Engineer: The target is the sigma-70 region 1.2 domain of an RNA polymerase sigma factor from an Acidimicrobiaceae bacterium. Sigma factors guide bacterial RNA polymerase to promoters.
Target sequence: MSRAMTDTLTLYLDEIGKHPLLTKEDETRLSDQIRKGQEASAQMETGAYRDLAELEKLERLVKKADRAKEKFILGNLRLVVSVAKKYPITGSLELEDLIQEGNVGL
The binder is an antibody Fv, with this starting heavy-chain and light-chain.
Starting design: VH: EVQLVESGGGLVQPGRSLRLSCAASGFDFDDYIMHWARQVPGKGLEWVSGITSDGRVKEYADSVKGRFAMSRDNAKNSLYLEMNSLRTEDTALYYCAKNGDPEYEDDYVGMDVWGQGTTVTVSS VL: DIQMTQSPSSLSASVGDRVTITCRASQSISNGLSWYQQKPGKAPKLLINSASSLQSGVPPWFSGSGSGTDFTLTISSLQPEDFATYYCQQVYTLSATFGQGTKVEIK

The predicted pose of the binder on its target:
Amino acid sequence: MSRAMTDTLTLYLDEIGKHPLLTKEDETRLSDQIRKGQEASAQMETGAYRDLAELEKLERLVKKADRAKEKFILGNLRLVVSVAKKYPITGSLELEDLIQEGNVGL
Amino acid sequence: EVQLVESGGGLVQPGRSLRLSCAASGFDFDDYIMHWARQVPGKGLEWVSGITSDGRVKEYADSVKGRFAMSRDNAKNSLYLEMNSLRTEDTALYYCAKNGDPEYEDDYVGMDVWGQGTTVTVSS
Amino acid sequence: DIQMTQSPSSLSASVGDRVTITCRASQSISNGLSWYQQKPGKAPKLLINSASSLQSGVPPWFSGSGSGTDFTLTISSLQPEDFATYYCQQVYTLSATFGQGTKVEIK
């Protein structure tokens, strides 16, 4: 493994570690926000709104859902890294695989 | 400083196409509904089209529907109007305009920032 | 589309006059109406949102009123700088149509 690859991985892990781990309550709240954003997107696409004020409310729900998706992804990556560090065992080879599996699971 | 700068106007023959651009600066472009409006010299203002902040909902005046296509590129802070099948009636000064911020969530607000406009002349 | 009918199309007035411009929507738009001022060679300037809310920097002799379908812009004491064309615009929907304008000229 080159020095550049190790430094890049270290920076990546440090950046992920700045984000808080998700609680069960966080996951429920974020999942609800994501679902509401999907519903708002469908309403925008079908024209299911009466006026501009309602349309702007739908836009805000979509934006909140996008931020919720980002928090959900980063929280899951933090969990994957936390688990990977707990089992540092035989496998620097497995750390990258675990991170990739966590990324795919998102 | 909030600015909108239109470009791409010119002289074209009827039936041809033209693409207008609007460069935005000094505000978070991806937070705002944007509009095109036009004005024949010495005549009234005409709303042309509007687009939501993420670009998914668009509306057009009946006079241009099916011929004009509005789009935005939020990464470039740019608004576009593709004008196809141009007619002499489309001759105007074209303005780019930013929708304002509502003070309260259920307020209705107009266009608080306008560009100087770009001239489109459709003539044989 | 919601049609906006503005009246009168033009008027002549003297400095100090009270000027009233009306705007009627083809259907109810709640208070979703904006007023603009435009001087020759310039882009429109937003004066009033939500039928009655004066924008920052707009002189206090401008006021707006109305709801539903009937709206009024009032200039309580016309100043030399107020000779211009005025437009209403419905902003209740994304299809934000304008009235045809009212030109205020010096008598």
What does the site look like?

Analyst: It is mostly helical, running from S41 to D66, with a short loop at Y49, R50 and D51. Greasy target residues (M44, L52, A53, L55, V62) sit among acids (E45, E56, E59, D66) and bases (K57, R60, K63). So a binder needs both oily contacts and well-placed charges. Residues are numbered straight along each chain. Every structure here, and every verdict on binding, comes from computation; nobody has tested any of it at the bench.

Engineer: How does the starting antibody sit on that surface?

Analyst: In the model, heavy-chain D31 pairs with target K63, and heavy-chain I33 lies against target L52 and E56. The second heavy-chain loop, residues 52 to 57, covers M44, L55 and E59. Heavy-chain Y108 and light-chain Y92 meet target D51, while light-chain L94 covers L52.

Engineer: The first variant changes the starting design at heavy-chain V109->G, in the third heavy-chain loop. What is V109 doing?

Analyst: It has no lasting contact with the target. Even so, the substitution is predicted to stabilize the complex, and this variant becomes the best design so far. G109 doesn't touch the target either, so the contacts leave the gain unexplained.

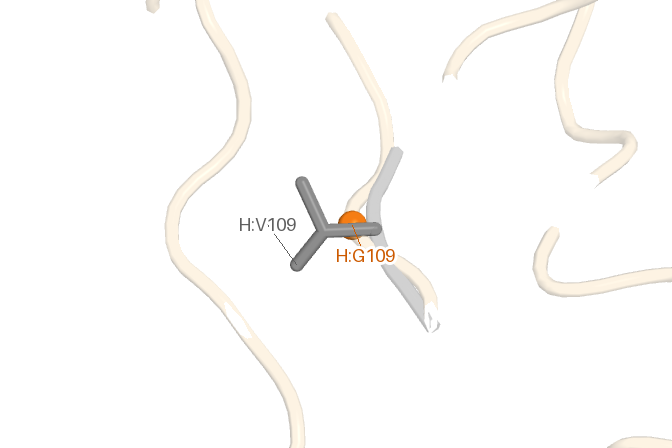
Heavy-chain V109->G, with the old side chain in gray and the new residue in orange; no target residue is close enough to be drawn. These views use one predicted model apiece and draw its polar contacts as dashes; the text goes by what most predictions agree on, which may be fewer bonds.

Engineer: Next, in the same loop, heavy-chain E105->P. What would be given up?

Analyst: E105 forms a salt bridge with target R60 and lies along K57. The variant ranks far worse, so the best design so far is unchanged. The model gives no trustworthy placement for P105. A likely reason is charge: proline cannot offer these two basic residues the negative group that glutamate did.

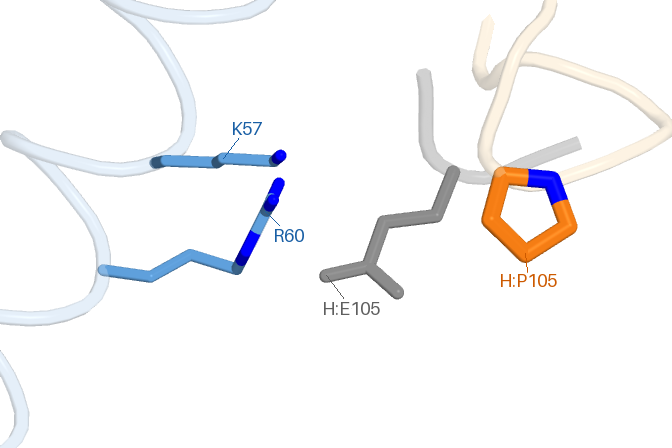
Heavy-chain E105->P laid onto the earlier design's pose, with target K57 and R60.

Engineer: Now a double variant: heavy-chain D54->A together with light-chain Y92->W. What do those two residues touch?

Analyst: D54 sits near target E59, acid facing acid. Y92 rests on target D51, and its backbone hydrogen-bonds with the backbone of L52. Together, the substitutions are expected to hurt binding, and the variant is dropped. Neither new residue is placed reliably. Removing D54's charge should have eased a repulsion, so the bulkier tryptophan may be the problem, but the pair was never separated.

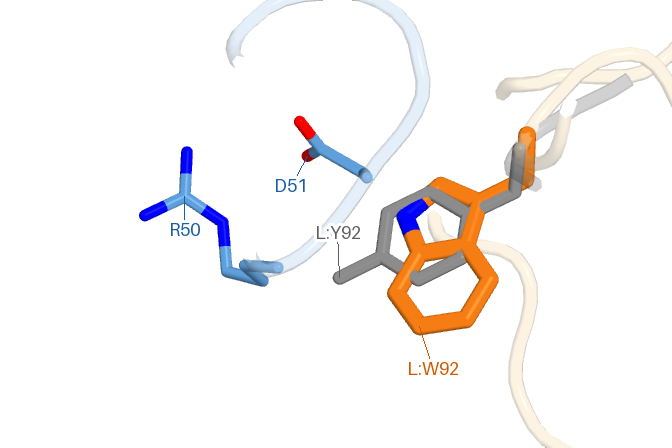
Light-chain Y92->W, with target R50 and D51.

Engineer: What about heavy-chain D107->T?

Analyst: D107 only grazes target A53. Swapping it for threonine gives what is expected to be a weaker binder, so the best design so far stays. T107 has no dependable position in the model. The substitution removes a negative charge, but so slight a contact doesn't explain the loss.

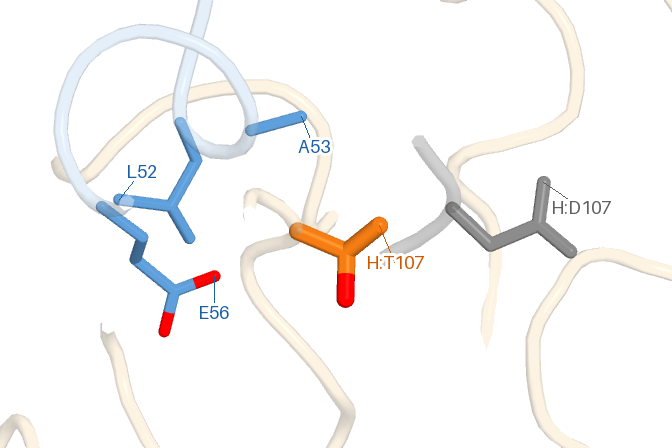
Heavy-chain D107->T laid onto the earlier design's pose, with target L52, A53 and E56.

Engineer: Back to the light-chain, with V91->I and Y92->L in one variant. V91 just brushes target L52, and Y92 has the D51 and L52 contacts you described.

Analyst: This pair is predicted to destabilize the complex by a large margin, and it isn't kept. Neither new side chain can be placed with confidence. Leucine lacks tyrosine's aromatic ring and polar hydroxyl, which may matter beside D51, though V91->I could share the blame.

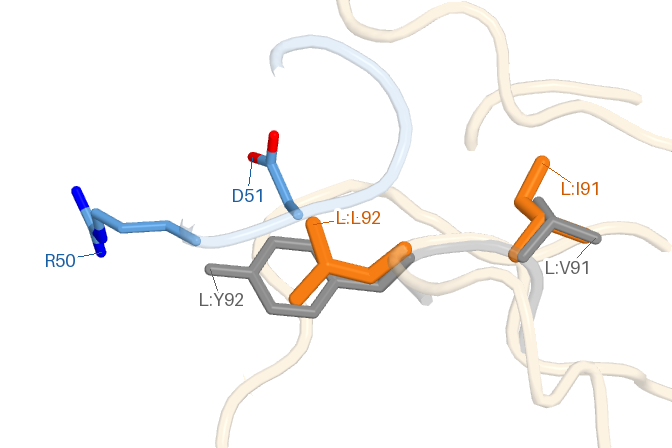
Light-chain Y92->L and V91->I laid onto the earlier design's pose, with target R50 and D51.

Engineer: The next variant pairs heavy-chain S53->G with D54->R, so an acid becomes a base. What is there beforehand?

Analyst: S53 hydrogen-bonds to target E59 through both backbone and side chain, and its side chain also reaches K63. D54 still faces E59 with the same charge. The double variant ranks better and becomes the best design so far. R54 now forms salt bridges with target E59 and D66, and its backbone hydrogen-bonds to E59. G53 merely skims E59, and two neighbors lose contacts: D30 its backbone hydrogen bond to K63, and T52 its hold on E59. The likely gain is opposite charge replacing like charge, even with K63 close by. The share due to S53->G is unknown.

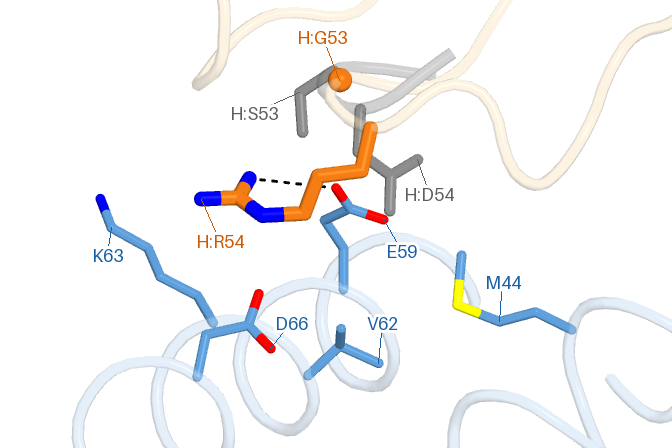
Heavy-chain D54->R and S53->G, with target M44, E59, V62, K63 and D66.

Engineer: With those two carried forward, the light-chain gets L94->E. L94 lies on target L52, doesn't it?

Analyst: Yes, oily side chain against oily side chain. The substitution is expected to hurt badly, and the variant goes no further. E94 has no reliable pose. Putting a charge where leucine met leucine probably costs the greasy contact and offers nothing in return.

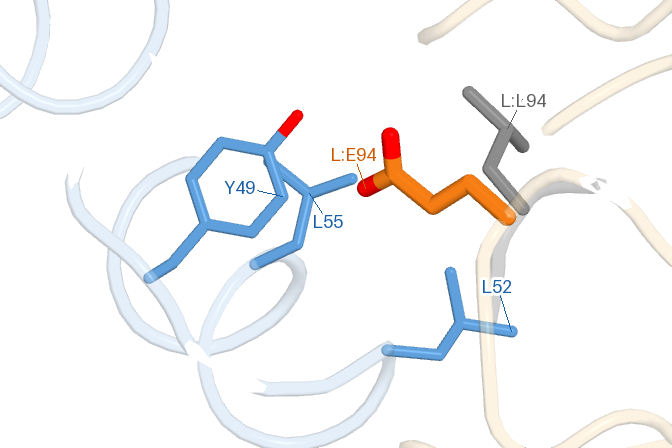
Light-chain L94->E laid onto the earlier design's pose, with target Y49, L52 and L55.

Engineer: Then heavy-chain R56->I, which takes a charge away. Didn't R56 pair with target E45?

Analyst: It did in the starting model, but in the best design so far its one listed contact is with target M44. With isoleucine there, the variant is expected to be a stronger binder, and it takes over as the best design so far. I56 covers both M44 and V62. Nearby, D31 now lies against K63, T52 reaches M44, and the backbone of G53 hydrogen-bonds to E59. An oily side chain probably suits these two oily residues better than a charged one.

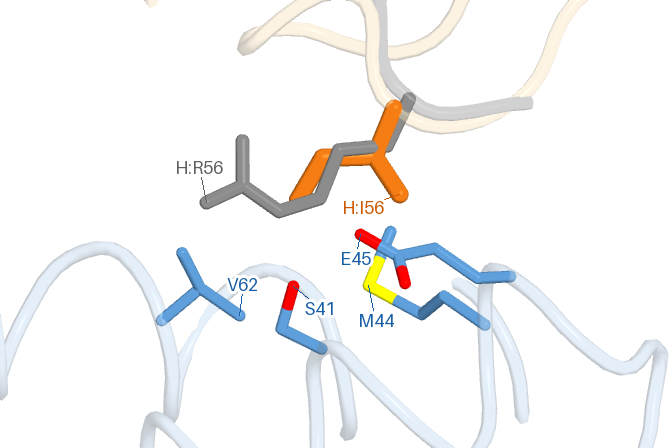
Heavy-chain R56->I, with target S41, M44, E45 and V62.

Engineer: Heavy-chain N99->R comes next. N99 lightly touches target L52 and E56. Does a longer, positive side chain change anything?

Analyst: Hardly. The variant ranks about level, and the best design so far is kept. R99 rests more firmly on L52, but no salt bridge to E56 appears. The extra contact may simply be offset by the cost of placing a charge against leucine.

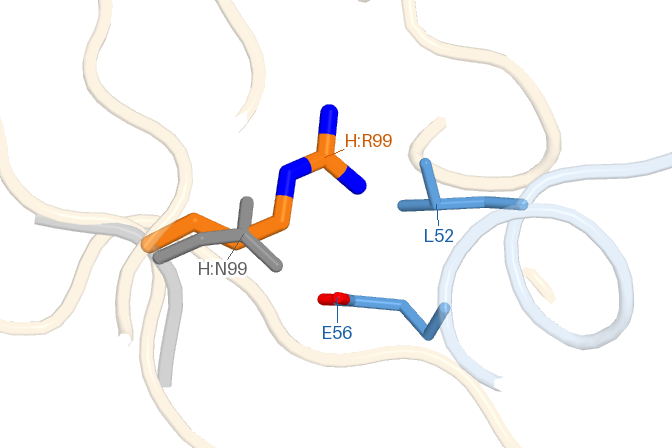
Heavy-chain N99->R, with target L52 and E56.

Engineer: And light-chain T93->S, a small trim?

Analyst: T93 has only a faint contact with target L52. The substitution is predicted to leave stability about the same, so it isn't adopted. S93 makes the same faint contact. Serine is smaller but keeps the hydroxyl, which fits the lack of change.

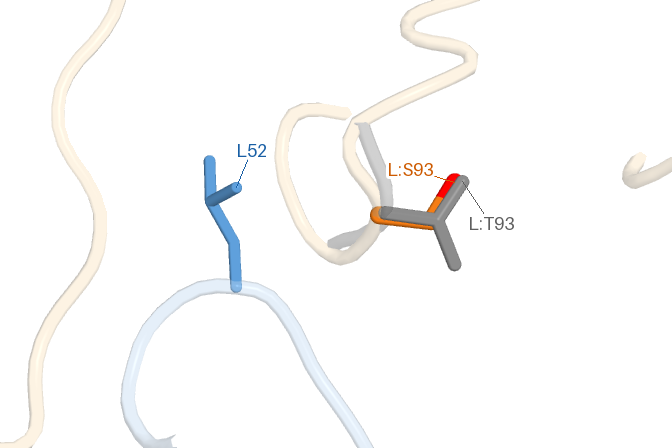
Light-chain T93->S, with target L52.

Engineer: The next variant joins heavy-chain P102->L and D112->G. Does either residue reach the target?

Analyst: Neither has a lasting contact. The pair is expected neither to help nor to hurt, and the best design so far stands. L102 and G112 don't engage the target either. D31 no longer lies against K63, with no clear effect on the ranking.

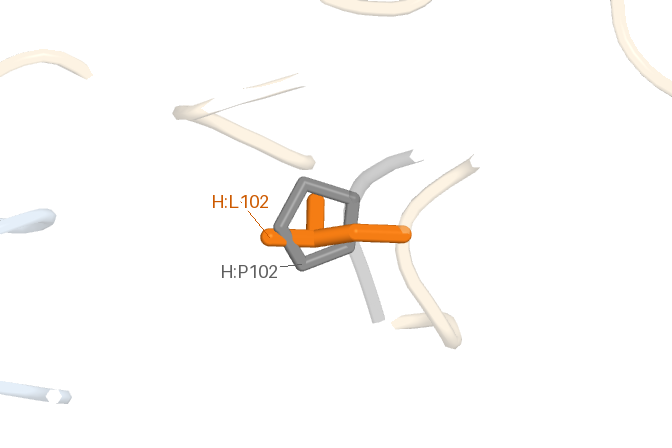
Heavy-chain P102->L; no target residue is close enough to be drawn.

Engineer: Heavy-chain I56->V shaves a little off the isoleucine that was just carried forward. It covers target M44 and V62. Is valine enough?

Analyst: The variant ranks worse, and I56 stays. V56 still meets M44 but no longer reaches V62, and R54 loses its salt bridge with E59. The shorter side chain probably fills the oily patch less well.

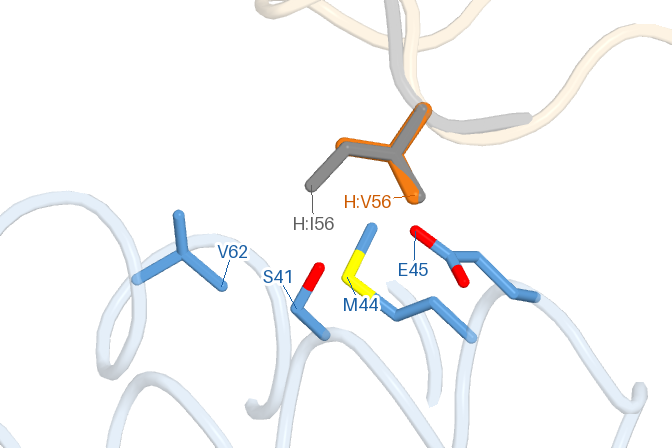
Heavy-chain I56->V, with target S41, M44, E45 and V62.

Engineer: Next to it, heavy-chain G53->A adds back a small side chain. G53 has that backbone hydrogen bond to target E59.

Analyst: No real difference is predicted, and the best design so far keeps its glycine. A53 rests on E59 in place of the hydrogen bond, and D31 again loses its contact along K63. One contact seems to have been traded for another of similar worth.

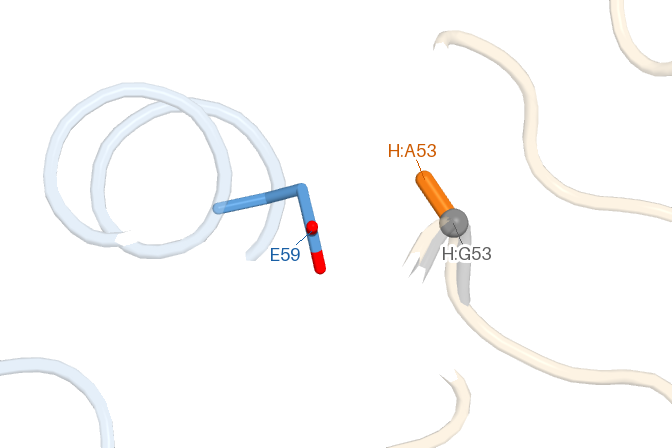
Heavy-chain G53->A, with target E59.

Engineer: Light-chain position 93 again, now T93->I. The old threonine only skims target L52, so is an oilier residue welcome?

Analyst: No. This substitution is predicted to destabilize the complex strongly, and it is rejected. I93 has no trustworthy placement. Isoleucine is bulkier and lacks the hydroxyl that serine kept, so lost polarity or added bulk may be to blame.

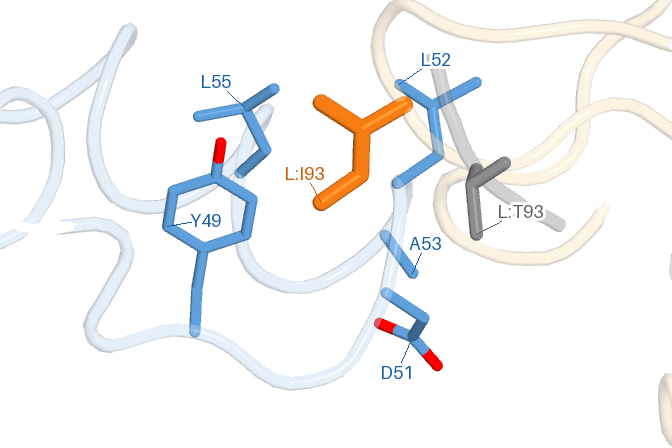
Light-chain T93->I laid onto the earlier design's pose, with target Y49, D51, L52, A53 and L55.

Engineer: And heavy-chain D112->G by itself, without P102->L?

Analyst: D112 has no lasting contact with the target. Alone, the substitution ranks about even, so the best design so far is unchanged. G112 makes no contact either, which agrees with the result for the pair.

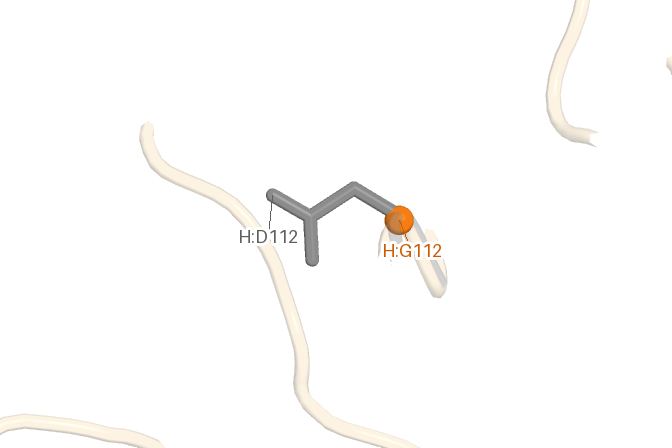
Heavy-chain D112->G; no target residue is close enough to be drawn.

Engineer: Where does that leave the overall best?

Analyst: It is the starting design with four heavy-chain substitutions: V109->G, S53->G, D54->R and R56->I. It is predicted to be a far stronger binder than the start, though confidence in its modelled interface is only moderate.
Final design: VH: EVQLVESGGGLVQPGRSLRLSCAASGFDFDDYIMHWARQVPGKGLEWVSGITGRGIVKEYADSVKGRFAMSRDNAKNSLYLEMNSLRTEDTALYYCAKNGDPEYEDDYGGMDVWGQGTTVTVSS VL: DIQMTQSPSSLSASVGDRVTITCRASQSISNGLSWYQQKPGKAPKLLINSASSLQSGVPPWFSGSGSGTDFTLTISSLQPEDFATYYCQQVYTLSATFGQGTKVEIK

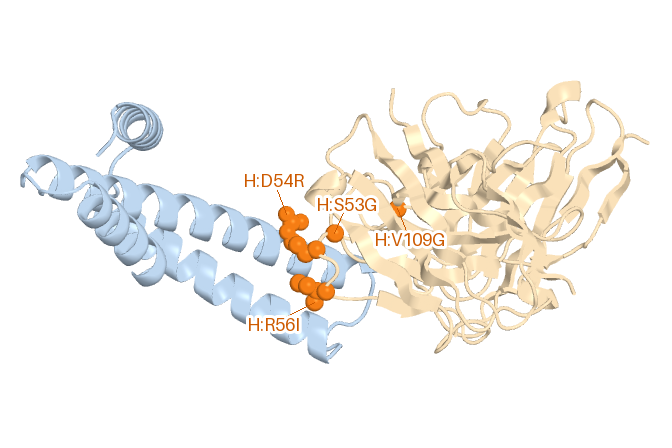
The whole final complex, with the target in pale blue, the binder in pale orange, and the side chains that differ from the start as orange spheres.

Engineer: So what does this target want from a binder?

Analyst: The predictions favor matching each part of the surface with its own chemistry. Over target M44 and V62, heavy-chain position 56 does best with a full-sized oily side chain: isoleucine ranks above both arginine and valine. Near E59 and D66, a positive residue at heavy-chain 54 looks favorable and an acid doesn't, though that gain came together with S53->G. Position 53 itself tolerates glycine or alanine.

Engineer: And the basic residues, K57, R60 and K63?

Analyst: They call for acids. In the final model, heavy-chain D31 pairs with K63 and D106 with K57. Keeping E105 also looks wise, since proline there ranked far worse, although E105 has no listed contact in the final model.

Engineer: What about the light-chain?

Analyst: Keep L94 oily against target L52 and L55, and avoid a charge there. Keep Y92 by D51; both variants that changed it ranked worse, though each carried a second substitution. At 93, a small hydroxyl residue is fine, and isoleucine is best avoided. Residues away from the target are harder to read: D112->G changes little, while V109->G helps for reasons the contacts don't show.